Interface review of a minibinder against ubiquitin-conjugating enzyme E2 G2

The target is ubiquitin-conjugating enzyme E2 G2: MVFPHSAPSGCSPPQQELTLNPPEGIVAGPMNEENFFEWEALIMGPEDTCFEFGVFPAVLSFPLDYPLSPPKMRFTCEMFHPNIYPDGRVCISILHAPGDDPMGYESSAERWSPVQSVEKILLSVVSMLAEPNDESGANVDASKMWRDDREQFYKIAKQIVQKSLGL

The starting binder, 66 residues long, is: GKTLEDYYEILREKARRIDPNYPGDEMGVKRLGKFFYYFSPRYERQGSLDELDKEIDRVLIELYNQ

The predicted pose of the binder on its target:
């Protein structure tokens, strides 16, 4: 396919390697042939984790200066997780450049840089689903429950999995 | 290779064999079907489409038993 439009100087749409060789539990690629800066993703919760076998749709929106700035990611189904806003927006350290630290992420947390990849973002999202943490306060109720009532958190996570599949 | 719609039908048939009353609404069938459709080239390249078929069965059984 011929590239439909020249990317702006100093930026380009993300590479499509991920659609050909997806990591386990991840499917992602451009939503359509007209715009390579909008991607869809399907994330499966890993087996033996709190979100196991849930299939969670999300969209990634790439800025025109990508890869200088990170994409924004939003789940389009109901989620219950400390690092996901109630409206689905994902808030994790890899999606923020150094110096853009709205949540006070730990200094050791990996941040965005132009050498990061969409695959690394999505693997970080899978890791966050497999092992929740209260690194951000994107969902205050989920963060509090993760800290204070872990068994209730797991119960709600199972309900979220069922809802993701229409069960 | 199989089409996306073929995978939707595979998911419908497998779900009905597990439970004829499986709520299997179009959303669940389409999400799982799309997921496995996009994974199928990996299995096809490896000559392991039988293993993909088994993985679909395993995932459905696990979800049903929740």
């Amino acid at each position: 396919m011929v590239f439909p439009h020249s990317a702006p100087s100093g930026c380009s749409p993300p590479q499509q390697e991920l659609t050909l060789n997806p990591p386990e539990g991840i499917v992602a690629g451009p939503m359509n042939e007209e715009n390579f800066f909008e991607w869809e993703a399907l994330i499966m919760g890993p087996e033996d984790t709190c979100f196991e076998f849930g299939v969670f749709p999300a969209v990634l929106s790439f800025p025109l200066d990508y890869p200088l700035s990170p994409p924004k990611m939003r789940f389009t189904c109901e989620m219950f997780h400390p690092n996901i806003y109630p409206d689905g927006r994902v808030c994790i350290s890899i999606l923020h450049a150094p110096g853009d630290d709205p949540m006070g992420y730990e200094s050791s947390a990996e941040r965005w840089s132009p050498v990061q990849s969409v695959e690394k973002i999505l693997l970080s999202v899978v890791s966050m689903l497999a092992e929740p943490n209260d690194e951000s306060g994107a969902n205050v109720d989920a963060s509090k429950m993760w800290r204070d009532d872990r068994e209730q958190f797991y119960k709600i996570a199972k309900q979220i999995v069922q809802k993701s599949l229409g069960l | 290779g199989k089409t996306l719609e073929d995978y939707y039908e595979i998911l419908r048939e497998k779900a009905r064999r597990i439970d004829p009353n499986y709520p299997g609404d179009e959303m669940g069938v389409k999400r799982l079907g799309k997921f496995f459709y996009y994974f199928s080239p990996r299995y096809e390249r490896q000559g392991s489409l039988d293993e993909l078929d088994k993985e679909i069965d395993r995932v459905l059984i696990e979800l049903y038993n929740q």

Every structure and binding verdict here is a computed prediction, and none has been measured.

In round 1, the binder carrying Phe39Gln is predicted to far outperform the starting design. Phe39, in the binder's second helix, rests against target Pro22, Glu24 and Val27. Glutamine still touches Val27 and forms hydrogen bonds to the backbone of target Pro23 and Ile26. Its amide probably satisfies backbone groups that a phenyl ring can only cover. This variant becomes the working design.

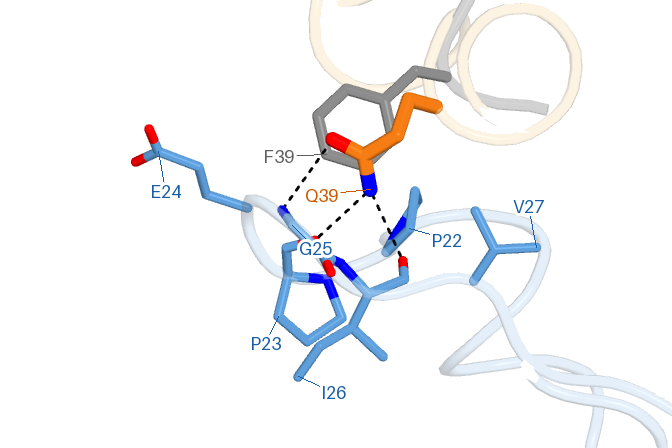
Binder Phe39Gln beside target Pro23, Ile26 and Val27, with the old side chain gray, the new one orange and target residues blue. In every panel, a dashed line is a polar contact in that particular model; the description keeps to bonds found in a majority of the models.

Round 2 tries Phe35Leu, and the modelled interface binds worse. Phe35, also in the second helix, spans target Gly25, Val27, Leu42, Met44 and Val55, whereas leucine reaches only Gly25 and Met44. The smaller side chain seems to underfill this hydrophobic patch, so Phe35 stays.

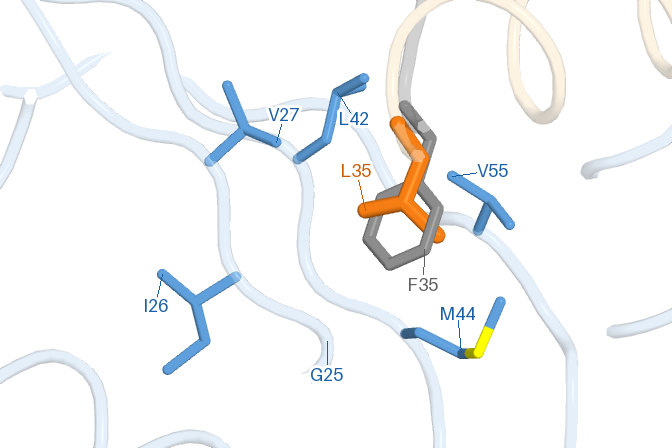
Binder Phe35Leu with target Gly25, Val27, Leu42, Met44 and Val55.

Round 3 pairs Arg42Lys with Glu62Phe, and predicted binding is improved. In the second helix, Lys42 gives up arginine's contacts with target Pro23 and Glu24 but hydrogen-bonds to the Pro22 backbone. In the third, Phe62 keeps glutamate's contact with target Phe53 and adds Glu52, while removing a negative charge from an acidic neighborhood. This round alone cannot divide the credit. Both replacements enter the working design.

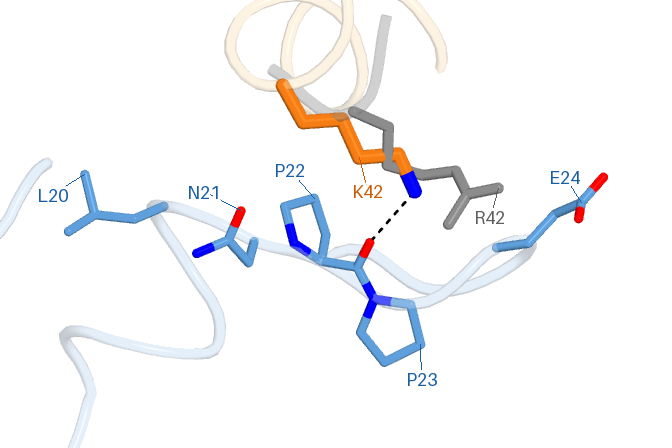
Binder Arg42Lys with target Pro22, Pro23 and Glu24.

For Phe35Trp, in round 4, the model expects binding to fall sharply. Tryptophan retains most of phenylalanine's partners but loses target Val55, and binder Gln39 loses its hydrogen bond to target Pro23. The larger ring may unsettle its neighbors. Together with the leucine result, this suggests a site sized for phenylalanine, which is kept.

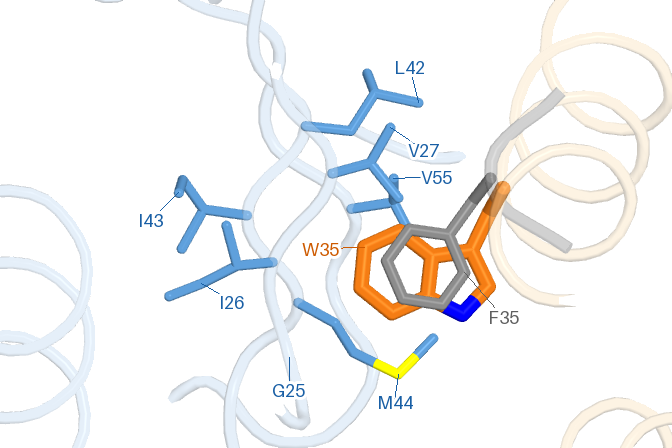
Binder Phe35Trp with target Ile26, Val27, Leu42, Met44 and Val55.

If Arg31His and Tyr38Met are introduced, as in round 5, the predicted verdict is impairment. Both sit in the second helix. His31 preserves arginine's contacts with target Val55 and Pro57 and its hydrogen bond to the Ser164 backbone. Met38 keeps target Val27 and adds Ala28, but lacks tyrosine's hydrogen bond to the Met1 backbone. That loss may matter, though neither replacement is isolated. Neither is kept.

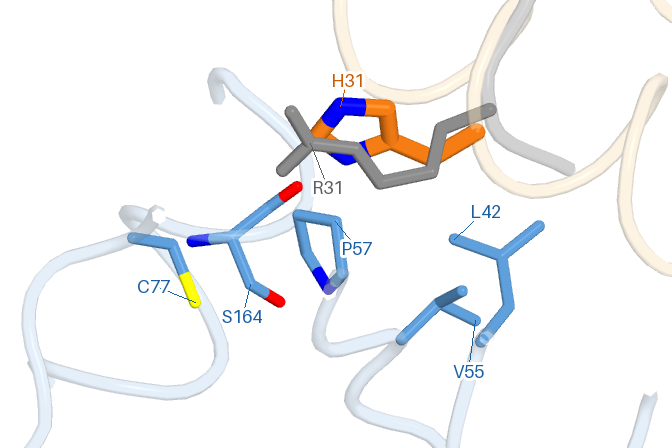
Binder Arg31His with target Val55, Pro57 and Ser164.

With Lys42Arg, in round 6, the binder is predicted to hold the target about as tightly. Arginine keeps the hydrogen bond to target Pro22, adding contact with Pro23 and a salt bridge to Glu24 for no net benefit. Since this reversal makes little difference, Glu62Phe probably accounts for the gain in round 3. The working design retains Lys42.

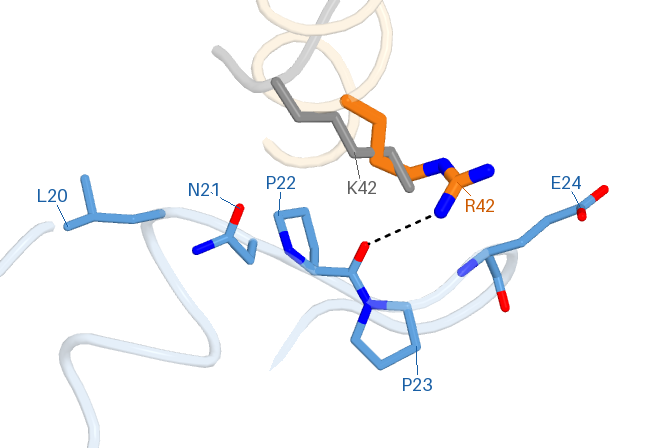
Binder Lys42Arg with target Pro22, Pro23 and Glu24.

In round 7, the binder carrying Arg31Val and Tyr64Gln is predicted to underperform the working design. Val31 still touches target Val55 but loses Pro57 and cannot donate arginine's hydrogen bond to Ser164. In the third helix, Gln64 finds no stable partner where tyrosine lies against target Leu167. Either loss could be responsible, and both replacements are dropped.

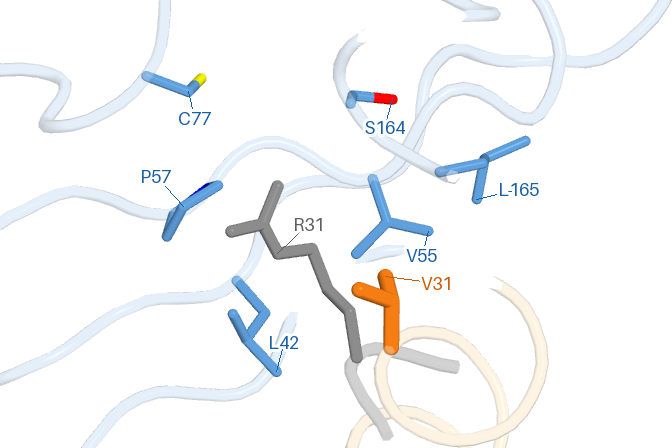
Binder Arg31Val with target Val55, Pro57 and Ser164.

Round 8 combines Met27Val and Leu32Ala, and the modelled interface binds far worse. In the working design, both second-helix residues lean on target Leu165. The variant cannot be placed reliably on the target, so its contacts are unknown. Shortening both side chains plausibly strips hydrophobic cover from that leucine. Met27 and Leu32 remain.

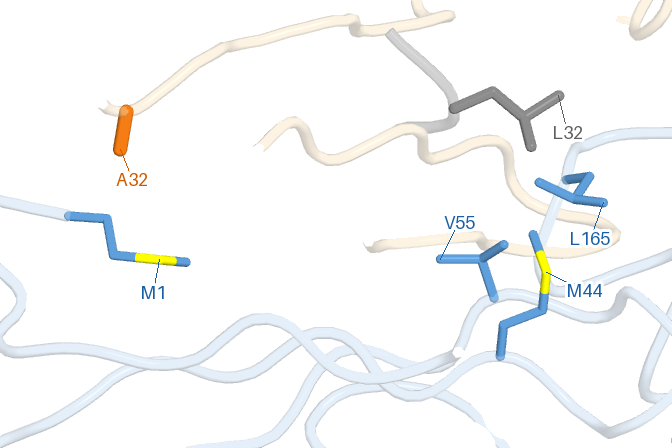
Binder Leu32Ala, overlaid on the earlier design's pose, with target Met44, Val55 and Leu165.

Round 9 brings Lys34Asn and Leu63Tyr, and predicted binding is severely impaired. Lys34, in the second helix, forms a salt bridge with target Glu40 and touches Leu42. Leu63, in the third, sits among target Phe53, Leu165 and Leu167. Again the model gives no trustworthy arrangement for the variant. Lost charge pairing and crowding by tyrosine are both possible causes, and neither replacement is carried forward.

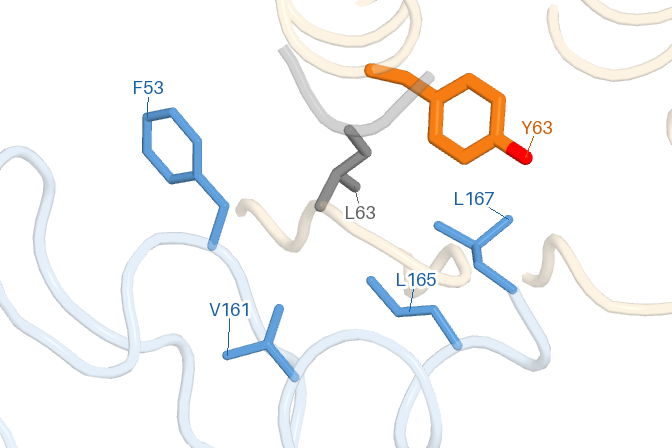
Binder Leu63Tyr, overlaid on the earlier design's pose, with target Phe53, Leu165 and Leu167.

For Val59Glu, in round 10, the model expects binding to hold roughly steady. Glutamate keeps this third-helix position against target Phe53 and also reaches Met44. Elsewhere, binder Gln66 gains a hydrogen bond to target Gln162, while binder Arg58 loses its salt bridge to target Glu47. The gains and losses may cancel, and Val59 stays.

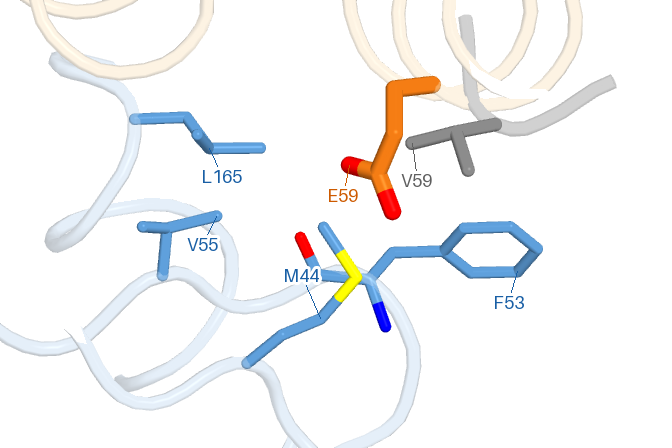
Binder Val59Glu with target Met44 and Phe53.

If Arg45Asn and Phe62Arg are introduced, as in round 11, the predicted verdict is essentially no change. Asn45, in the second helix, keeps the hydrogen bond to the backbone of target Leu20 but loses the one to Asn21. Arg62 stays against target Phe53 and forms salt bridges with Glu47, Asp48 and Glu52. A positive charge thus looks compatible with this acidic patch, though exposed salt bridges often yield little in water. The working design is unchanged.

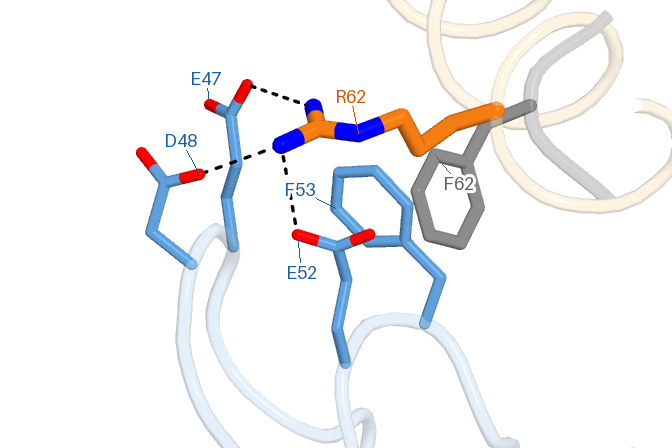
Binder Phe62Arg with target Glu47, Asp48, Glu52 and Phe53.

With Gln39Asn, in round 12, the binder is predicted to hold the target less tightly. Asparagine offers the same amide on a chain one carbon shorter. It only grazes target Pro22, Ile26 and Val27, and the backbone hydrogen bonds to Pro23 and Ile26 disappear. The position appears to need reach as well as polarity, so Gln39 is kept.

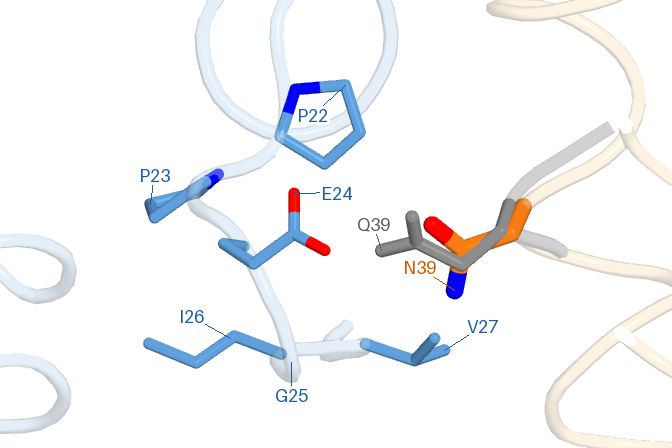
Binder Gln39Asn with target Pro22, Pro23, Ile26 and Val27.

In round 13, the binder carrying Met27Arg and Tyr38Val is predicted to fall far short of the working design. Arg27 keeps methionine's contact with target Leu165, touches its neighbors and hydrogen-bonds to the Lys163 backbone. Val38 retains target Val27 but loses Met1, and binder Phe35 parts from target Ile26, Leu42 and Val55. That disturbance may outweigh the new contacts, but it cannot be assigned to either replacement. Both are set aside.

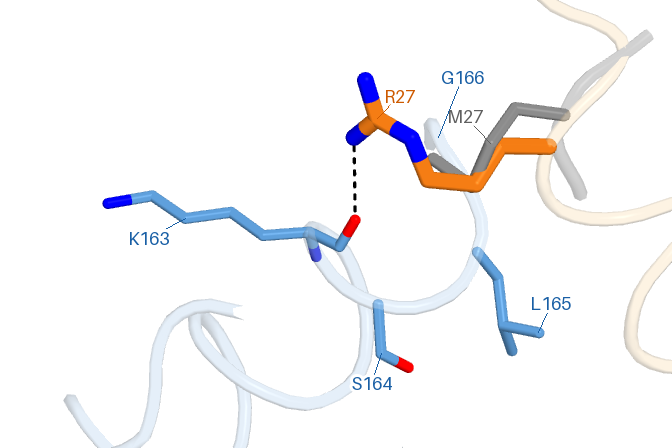
Binder Met27Arg with target Lys163, Ser164, Leu165 and Gly166.

Round 14 tries Asp25His, and the modelled interface binds much as before. In the loop preceding the binder's second helix, Asp25 touches target Gly166. Histidine hydrogen-bonds to that residue's backbone and meets target Leu167. These contacts bring no evident advantage, and Asp25 remains.

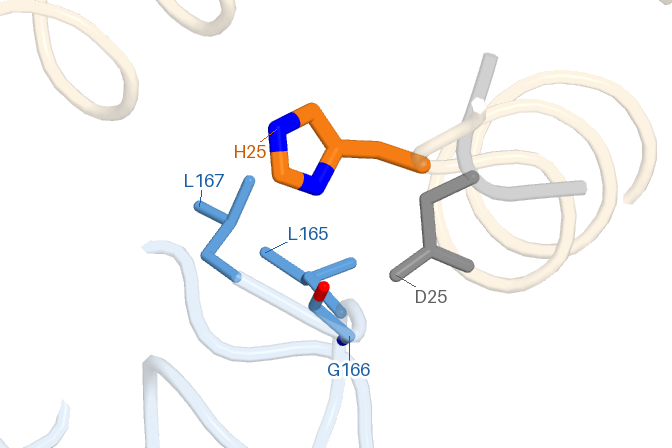
Binder Asp25His with target Gly166 and Leu167.

Round 15 pairs Arg45His with Leu63Val, and predicted binding is about unchanged. His45 makes no lasting contact, giving up arginine's hydrogen bonds to target Leu20 and Asn21. Val63 loses target Phe53 but stays against Leu165 and Leu167. The lost contacts seem dispensable here, but with nothing gained the working design keeps Arg45 and Leu63.

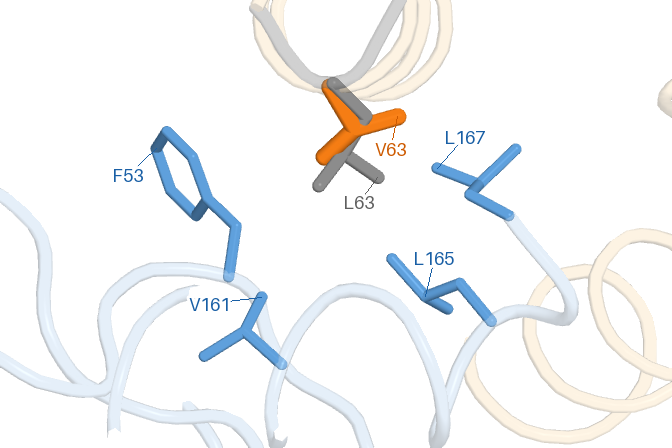
Binder Leu63Val with target Phe53, Leu165 and Leu167.

For Tyr38Ser with Leu63Met, in round 16, the model expects binding to fall. Ser38 touches target Val27 but loses tyrosine's contact and hydrogen bond with Met1. Met63 keeps target Leu165 and Leu167 and loses Phe53, much as the tolerated valine does. This points toward position 38 without isolating it. Neither replacement is adopted.

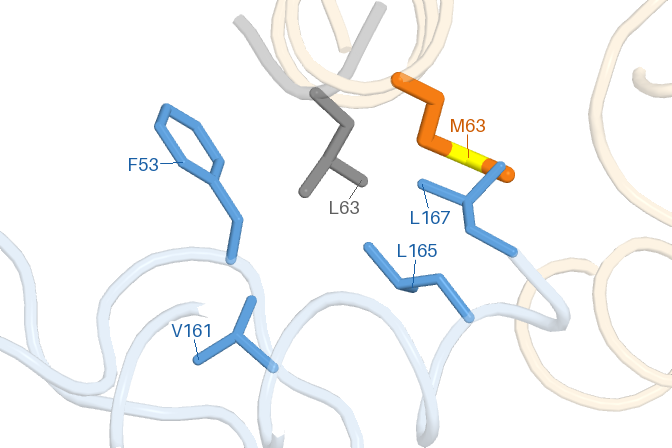
Binder Leu63Met with target Phe53, Leu165 and Leu167.

If Gly24Leu is introduced, as in round 17, the predicted verdict is improvement. Glycine in this binder loop has no consistent contact with the target, whereas leucine settles against target Leu165 and Leu167. The added hydrophobic burial probably outweighs losses elsewhere, including contact between binder Tyr64 and target Leu167 and between binder Phe35 and target Val55. Leu24 joins the working design.

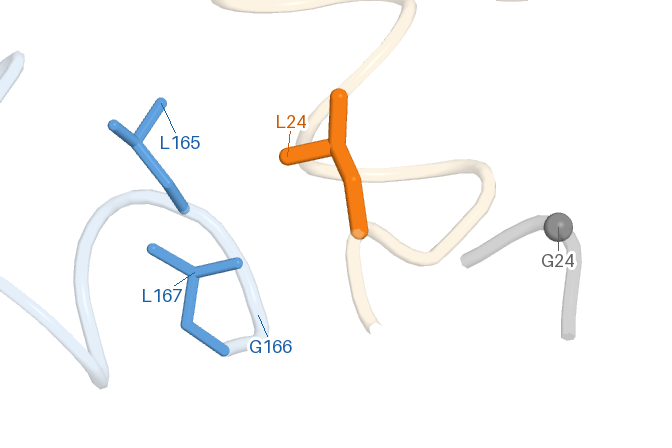
Binder Gly24Leu, with the old binder overlaid on the new pose, beside target Leu165, Gly166 and Leu167.

With Arg31Phe, in round 18, the binder is predicted to hold the target less tightly. The ring preserves contact with target Val55 and Pro57 but cannot hydrogen-bond to the Ser164 backbone. Valine lacks the same bond in round 7, which suggests that nonpolar contact alone is insufficient here. Arg31 stays.

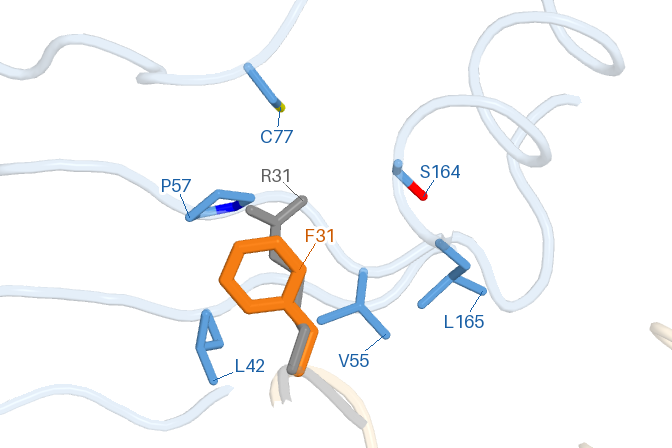
Binder Arg31Phe with target Val55, Pro57 and Ser164.

The best design overall is that of round 17, which carries Gly24Leu, Phe39Gln, Arg42Lys and Glu62Phe and is predicted to bind far better than the start, with a confidently modelled interface: GKTLEDYYEILREKARRIDPNYPLDEMGVKRLGKFFYYQSPKYERQGSLDELDKEIDRVLIFLYNQ

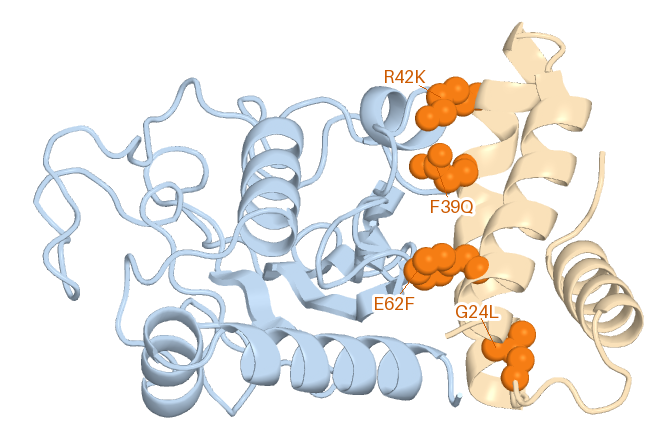
The whole final complex, with the target pale blue, the binder pale orange and side chains that differ from the start as orange spheres.

The predictions favor a binder whose second helix sets Phe35 on the hydrophobic patch around target Val27, Leu42 and Met44, with Gln39 reaching the backbone of target Pro23 and Ile26. They also favor hydrophobic cover for target Leu165 and Leu167, supplied by binder Leu24 and, on the less direct evidence of paired replacements, by Met27, Leu32 and an aliphatic residue at 63. Binder position 31 appears to need a hydrogen-bond donor for the backbone of target Ser164. Binder Tyr38 and Lys34 are worth preserving, although neither is tested alone. Near target Phe53 and its acidic neighbors, binder position 62 suits phenylalanine, and possibly arginine, better than glutamate.

Binder positions 25, 42, 45 and 59 tolerate the alternatives tried. The predictions argue against a smaller or larger side chain at 35, a shorter amide or a phenyl ring at 39, a purely nonpolar residue at 31, and trimming 27 and 32 together. Extra salt bridges and hydrogen bonds around the rim bring no clear predicted gain in these variants.